# Fitting a nanobody to a response regulator domain

How can one binder cover exposed aromatic rings while also satisfying nearby acidic side chains and backbone hydrogen-bonding groups? That is the problem posed by this site on a response regulatory domain-containing protein from Alphaproteobacteria. All structures here are models, and all binding effects are predicted from them rather than measured.

Target: MQVLIVESSPEIGRLWQRHLERQGMSVSLVAGQDEALQKLQTTAPDLIVLDLVLGDGSAFAIADYANYRHPDTRVIFTTNSSFFSDGSIFQHVANACAFLPKEVDPEDLTAMVEHYGKAAS

Starting nanobody: DVQLVESGGGLVQAGGSLRLSCAASGFTIIDNQMYWGRQAPGKGREWVSGITPRDGFTAYAKSVKGRFTISRDNAKNTLYLQMNNLKPEDTALYYCARQPPGDVLNIYWGQGTQVTVSS

Predicted structure:
Amino acid sequence: MQVLIVESSPEIGRLWQRHLERQGMSVSLVAGQDEALQKLQTTAPDLIVLDLVLGDGSAFAIADYANYRHPDTRVIFTTNSSFFSDGSIFQHVANACAFLPKEVDPEDLTAMVEHYGKAAS
Amino acid sequence: DVQLVESGGGLVQAGGSLRLSCAASGFTIIDNQMYWGRQAPGKGREWVSGITPRDGFTAYAKSVKGRFTISRDNAKNTLYLQMNNLKPEDTALYYCARQPPGDVLNIYWGQGTQVTVSS
Repeated sequence: MQVLIVESSPEIGRLWQRHLERQGMSVSLVAGQDEALQKLQTTAPDLIVLDLVLGDGSAFAIADYANYRHPDTRVIFTTNSSFFSDGSIFQHVANACAFLPKEVDPEDLTAMVEHYGKAAS
Repeated sequence: DVQLVESGGGLVQAGGSLRLSCAASGFTIIDNQMYWGRQAPGKGREWVSGITPRDGFTAYAKSVKGRFTISRDNAKNTLYLQMNNLKPEDTALYYCARQPPGDVLNIYWGQGTQVTVSS
């Protein structure tokens, strides 16, 4: 299973990468939109773990590109818990399969990635 | 119309248990990502647990994993949170929340039910 992690925090990204790799997944870790799009030009991951709030770029641009280029790739969005305040802006993302805050137990993230990544393959 | 009505809160001693319910109307809970969140006095809203549409895959905040269990009864259109081994730091207003499929930015919250854990 191939997983792309797009996460601006290197500490969080490496933590998730280690958990996923321990389960035998092939994991690439990038920090922003430009790196993510470059990776998606050459690789079709089974699943993307995608930080909703990127320092550089737009998570929605990445998800749209992945949907266009790799229609079987699934996306799990992550965000910090402050984004659970009332939002009124609808943003439809057809390839999103789950939404998790970064406070999620990494073992639960790993199990969810395995579950939805299998569906993609 | 869409409604989320939480119930089952109350006063409980540390080490005790409570079961929260969230009765949903205007949509079907099996087709939505559903959450429990909480807000302690003077703090921001915190995610507690979630369950995915259809497949029912569950996830928990590290602070509650092993003590809390999210579940749903799709026939009753009701979401549950079983809370065991409660601690004073679990004291908060607990909210049920809905996120429709593909809607990344919009989360629809209920009014909340108060849980108070005394030492």

Numbering runs sequentially along each chain, without an antibody scheme. Mutations are always in the binder, and each mutant is compared with the working design, the best so far.

## CDR2 and CDR3 contacts

Q: Binder T52 in CDR2 touches target M112 and hydrogen-bonds to target Y116. Is T52F affinity-enhancing, affinity-reducing or affinity-neutral?

A: Affinity-neutral, by prediction, and it is not kept. The ring lies against target A98, L100 and M112, so added packing may offset the lost hydrogen bond.

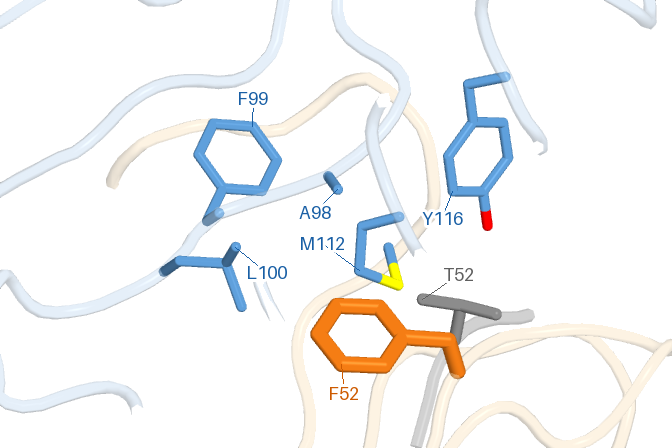
T52F beside target A98, L100, M112 and Y116, with the old side chain gray, the new one orange and target residues blue. Dashes in these pictures mark polar contacts in a single prediction; the discussion ignores those that don't recur across predictions.

Q: Besides binder T52, CDR2 holds T58, which grazes target D108. Would T52S+T58L be an affinity-maturing change?

A: No, it erodes predicted affinity. No reliable pose emerges, so neither mutation can be singled out.

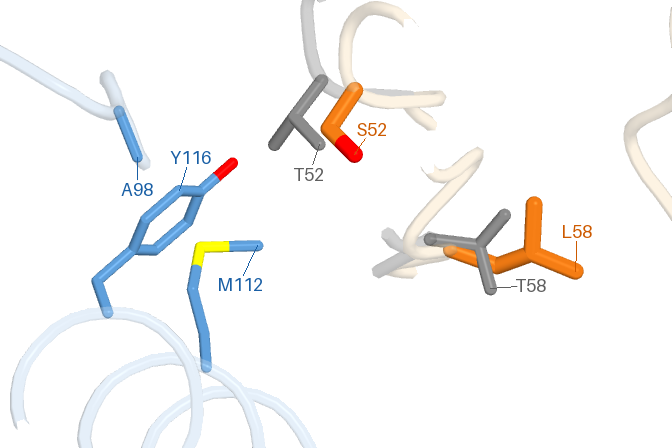
T52S+T58L with target A98, M112 and Y116.

Q: Binder V104 in CDR3 nestles among target L52, F60, F77, V93 and F99. Does binding get worse or better with V104H?

A: Worse, the models suggest. The binder's placement becomes uncertain, but a larger, polar imidazole probably suits this hydrophobic pocket poorly.

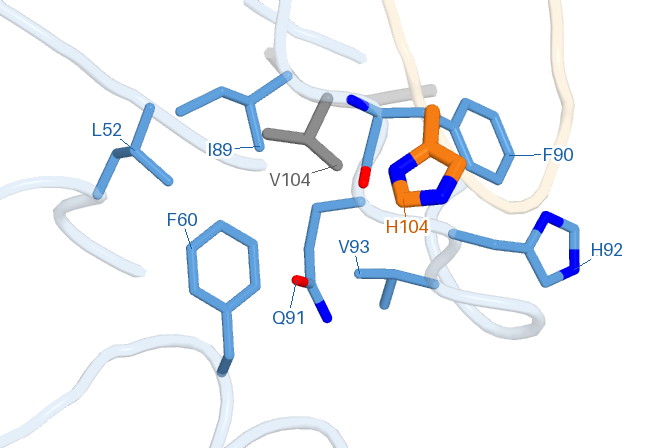
V104H laid onto the earlier pose, with target L52, F60 and V93.

Q: Binder Q99 in CDR3 rests against target F99. What happens to affinity with Q99M?

A: Predicted affinity holds steady, and glutamine stays. Methionine meets the same ring, suggesting that this contact does not need an amide.

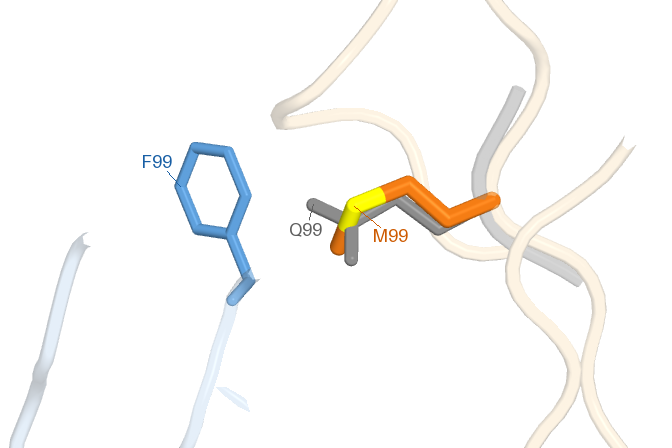
Q99M beside target F99.

Q: In CDR2, binder T58 brushes target D108, while binder A59 sits against it. How would you categorise T58V+A59G?

A: Affinity-reducing in the models, with no dependable pose. Glycine removes a contacting methyl group and loosens the backbone, though either mutation could be responsible.

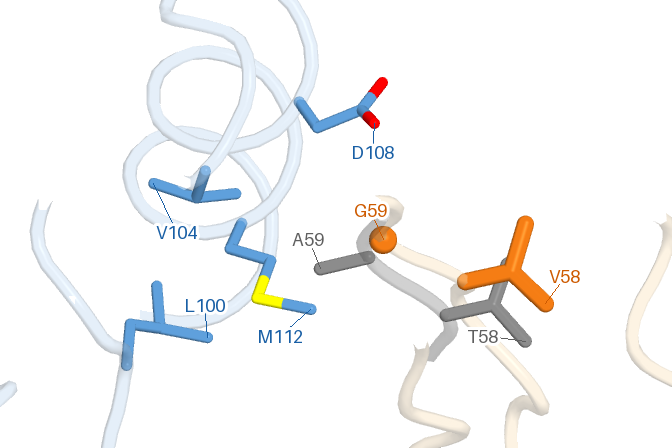
T58V+A59G with target L100, V104, D108 and M112.

Q: Binder A59 meets target D108, and binder D103 in CDR3 skims target Q91. Would A59R+D103Y mature affinity?

A: No, predicted affinity erodes sharply, and the binding geometry is unresolved. Arginine may lack room despite the nearby acid, but its effect cannot be separated from tyrosine's.

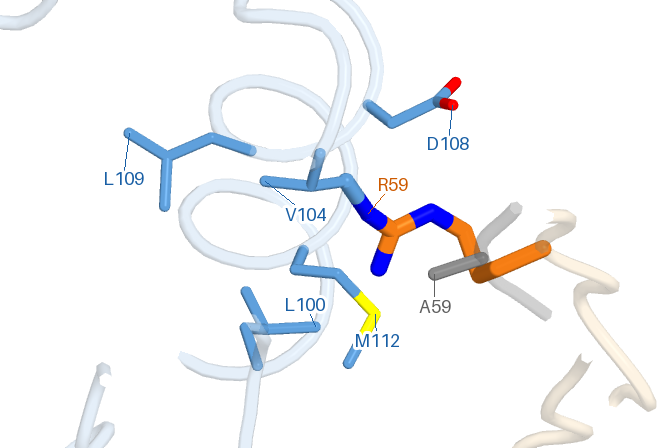
A59R with target L100, V104, D108 and M112.

Q: Binder L105 in CDR3 leans on target F60 and Q91. Is binding worse or better with L105G?

A: Better, by prediction, and L105G enters the working design. Glycine only grazes target F83, S88 and I89. Binder K62 and G102 gain backbone hydrogen bonds to target E103 and H92 respectively, while binder Y35 loses its bond to the target F99 backbone. A smaller, more flexible residue may let the loop settle.

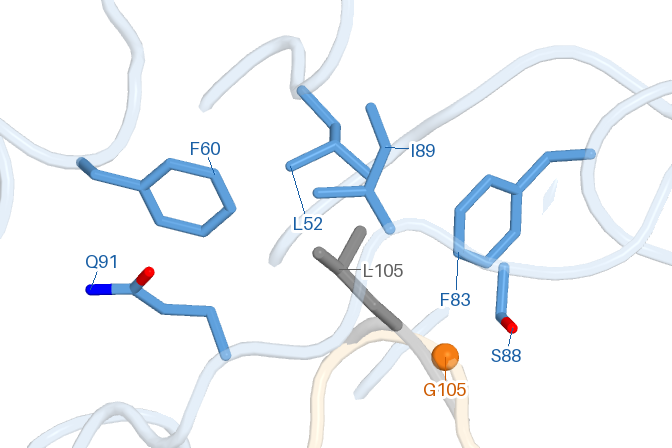
L105G with target F60, F83, S88, I89 and Q91.

Q: Binder G105 makes only those light contacts, while the backbone of binder G102 hydrogen-bonds to target H92 and V93. What does G102Y+G105N do to affinity?

A: Predicted affinity falls steeply, and no trustworthy pose remains. The loop may need glycine's compactness or flexibility at one or both positions.

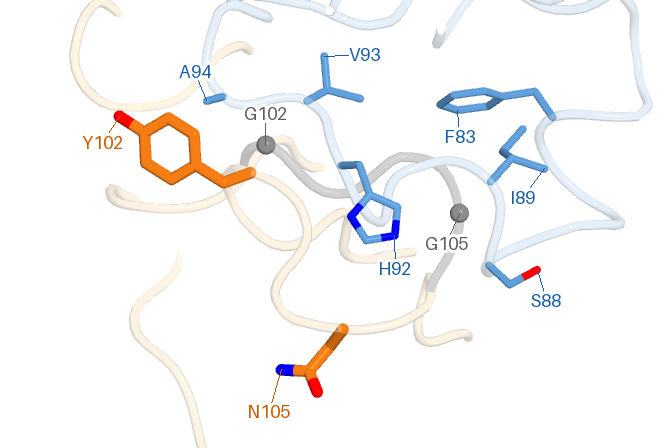
G102Y+G105N with target F83, S88, I89, H92 and V93.

## The target's histidine and phenylalanine contacts

Q: Binder D55 in CDR2 hydrogen-bonds to target H115. Does D55W enhance affinity, reduce it or leave it alone?

A: It reduces computed affinity. Tryptophan scarcely reaches the histidine, and the binder shifts, losing backbone bonds to target E103 and D105 while gaining bonds elsewhere. A short polar partner may suit the histidine better.

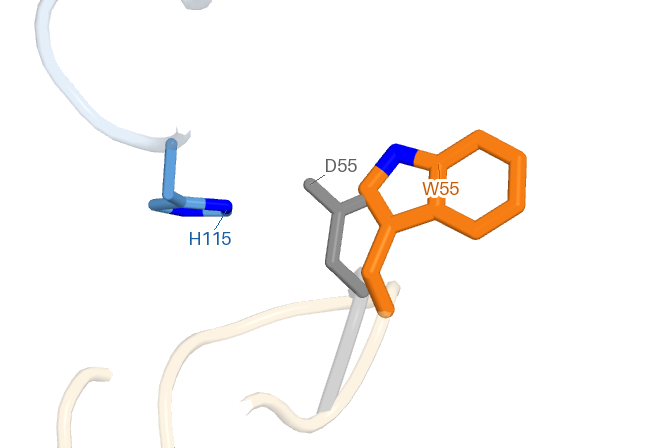
D55W beside target H115, with the old binder laid onto the new pose.

Q: Binder Y35 in CDR1 contacts target F84, and binder Q99 contacts target F99. Would Y35L+Q99F count as affinity maturation?

A: No, modelled affinity erodes. Leucine still touches target F84, and the new phenylalanine meets target F83, F84 and F99. The backbone bond to target E103 disappears, but the contacts do not clearly explain the decline.

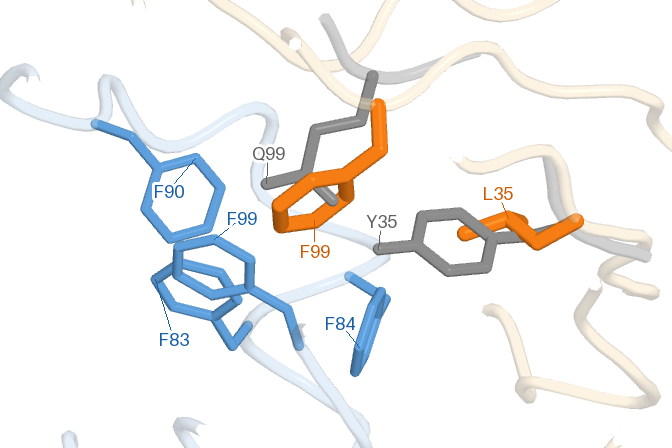
Y35L+Q99F with target F83, F84, F90 and F99.

Q: Binder V104 occupies the pocket of target L52, F60, F77 and F99 and shares a backbone bond with target Q91. Does V104F make binding worse or better?

A: Neither, by prediction, so valine stays. The pose shifts, and phenylalanine lies against target A94 and A96 instead. New hydrogen bonds to target Y116 and the target F99 backbone may compensate for leaving the pocket.

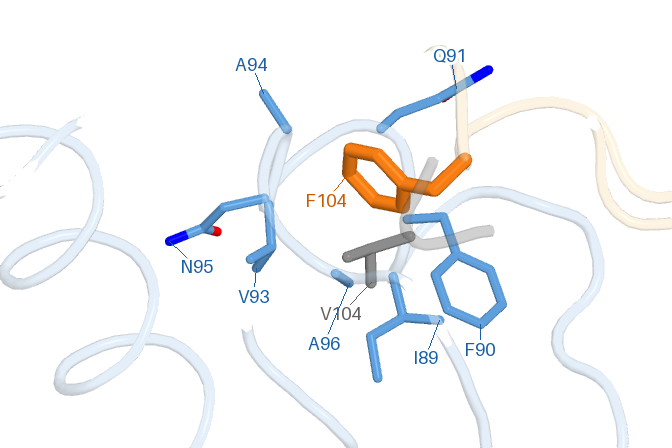
V104F with target Q91, A94 and A96, the old binder laid onto the new pose.

## CDR1, CDR2 and the target's C-terminal helix

Q: Binder F57 in CDR2 covers target A111, M112 and H115. What happens to affinity when F57I is introduced?

A: Predicted affinity rises, and F57I joins the working design. In a shifted pose, isoleucine touches only target A111. A smaller hydrophobic group may fit the helix better, but the contacts leave the gain unexplained: much the same hydrogen bonds are exchanged with V104F.

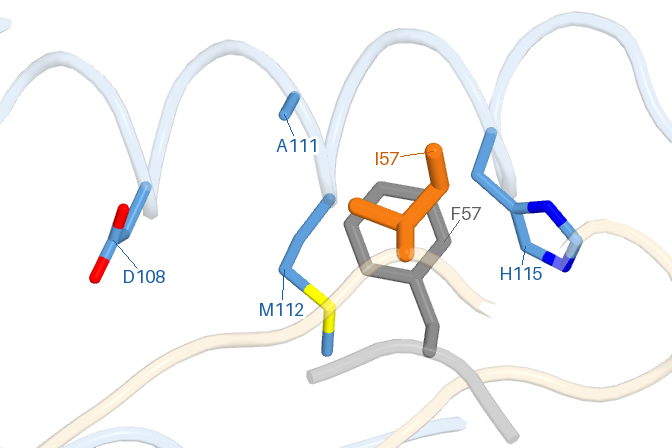
F57I with target A111, M112 and H115.

Q: Binder Q33 in CDR1 touches target A98 and hydrogen-bonds to target Y116, which binder P53 in CDR2 also contacts. How would you categorise Q33H+P53D?

A: Affinity-enhancing in the models, and both mutations are carried forward. Histidine lies against target F99, while aspartate has no lasting target contact. The pose shifts again, restoring the bond from binder T52 to target Y116. Ring-to-ring packing may help, though this pair alone cannot assign credit.

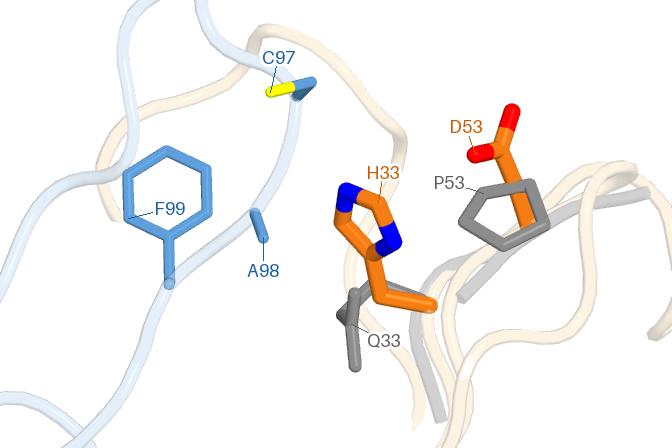
Q33H+P53D with target C97, A98 and F99, the old binder laid onto the new pose.

Q: Binder T52 now touches target M112 and Y116, hydrogen-bonding to the latter. Would T52L mature affinity?

A: No, it erodes predicted affinity. Leucine contacts both and adds target A98, but lacks a hydroxyl, and binder H33 leaves target F99. Since T52F is tolerated in the starting design, the cost probably depends on shape and surroundings as well as the hydrogen bond.

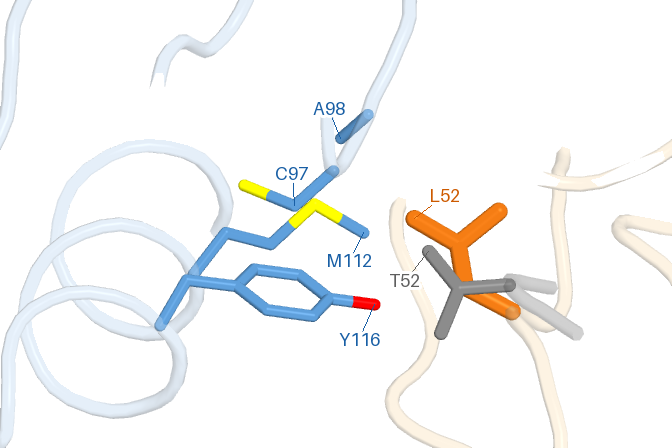
T52L with target A98, M112 and Y116.

Q: Binder Y35 rests on target F84, and binder I57 now spans target M112, H115 and Y116. Does binding get worse or better with Y35I+I57H?

A: Much worse, the models indicate. The binder moves, the new isoleucine finds no stable contact, and histidine touches only target H115. Lost packing at either site could contribute.

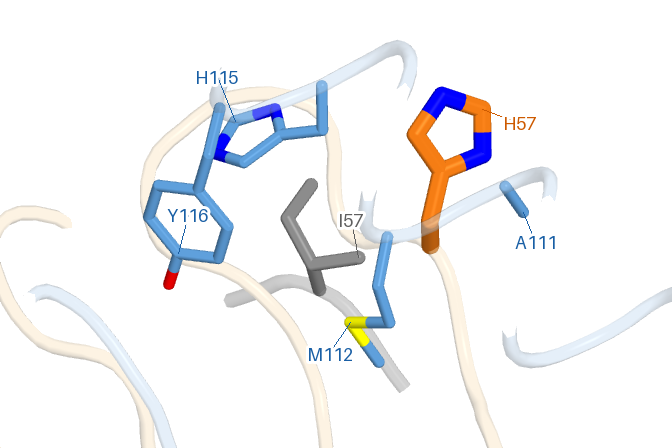
I57H with target M112, H115 and Y116.

Q: Binder H33 lies against target F99. What happens to affinity with H33V?

A: Computed affinity falls sharply. The pose changes, and valine merely brushes target C97 and Y116. It is probably too short to replace the ring.

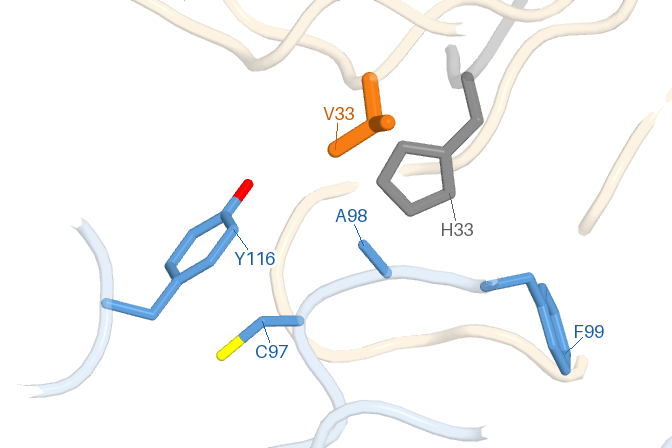
H33V with target C97, F99 and Y116.

Q: Binder Y35 and A59 contact target F84 and D108 respectively. Is Y35I+A59G affinity-enhancing, affinity-reducing or affinity-neutral?

A: Strongly affinity-reducing, by prediction. Isoleucine makes no persistent contact, and glycine only skims target D108 and M112. Both may leave gaps, but neither is tested alone.

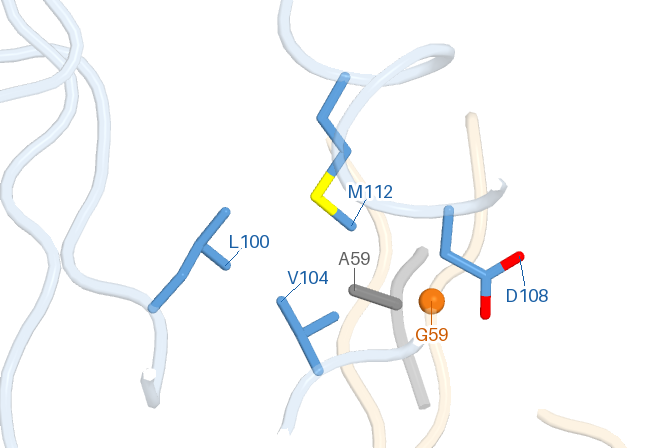
A59G with target L100, V104, D108 and M112.

Q: H33Q replaces the binder's ring against target F99 with the original glutamine. Would this mature affinity?

A: No, predicted affinity erodes. In a shifted pose, glutamine again touches target A98 and hydrogen-bonds to target Y116. Because binder D53 remains, this isolates a benefit of histidine, plausibly its ring contact.

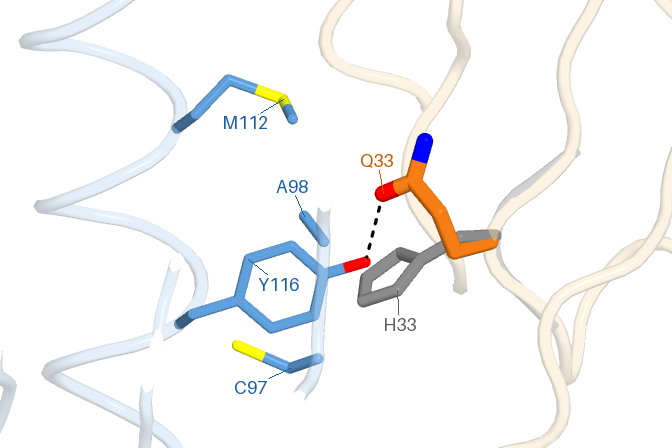
H33Q with target A98 and Y116, the old binder laid onto the new pose.

Q: Binder A59 still sits against target D108. Is binding worse or better with A59V?

A: Far worse, by prediction, and the binder cannot be placed reliably. Two extra methyl groups may be more than this spot can hold.

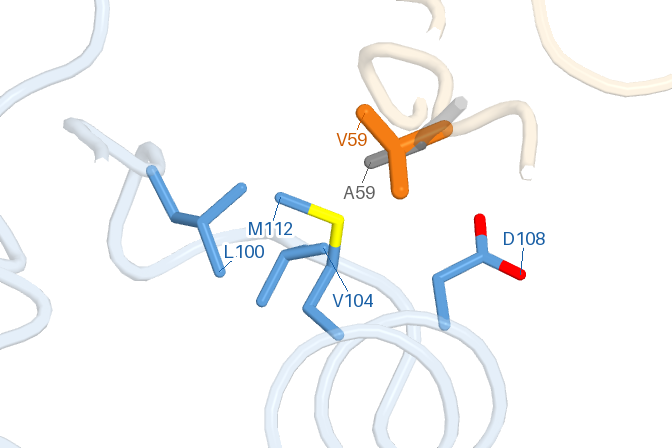
A59V with target L100, V104, D108 and M112.

## The whole interface

The best design carries Q33H+P53D+F57I+L105G. Its interface is modelled with confidence, and its predicted binding is far better than the starting nanobody's.

Final sequence: DVQLVESGGGLVQAGGSLRLSCAASGFTIIDNHMYWGRQAPGKGREWVSGITDRDGITAYAKSVKGRFTISRDNAKNTLYLQMNNLKPEDTALYYCARQPPGDVGNIYWGQGTQVTVSS

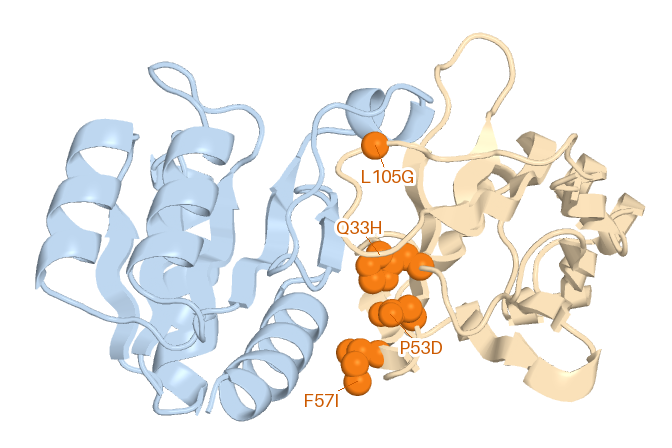
The final complex, with the target pale blue, the binder pale orange and the side chains that differ from the start as orange spheres.

On the target's hydrophobic patch, the predictions favor rings: binder H33 against target F99, and binder Y35, W47 and W109 around target F84. In CDR3, they favor a hydrophobic residue at 104, where valine fills the pocket, with glycine at 105 and probably at 102, whose backbone bonds to target H92 and V93.

Along the target's C-terminal helix, they favor compact binder side chains: threonine at 52 and aspartate at 55 to hydrogen-bond with target Y116 and H115, isoleucine at 57 for packing, and alanine at 59. In the binder framework, Y60 and K62 supply backbone bonds, and K65 forms salt bridges with target D105 and D108, although no mutant tests these residues or the two tryptophans.

The predictions argue against extra bulk at binder position 59, tryptophan at 55, leucine at 52, histidine at 104, and valine or glutamine at 33. Replacing binder Y35 also looks unfavorable, though that evidence comes only from paired mutations.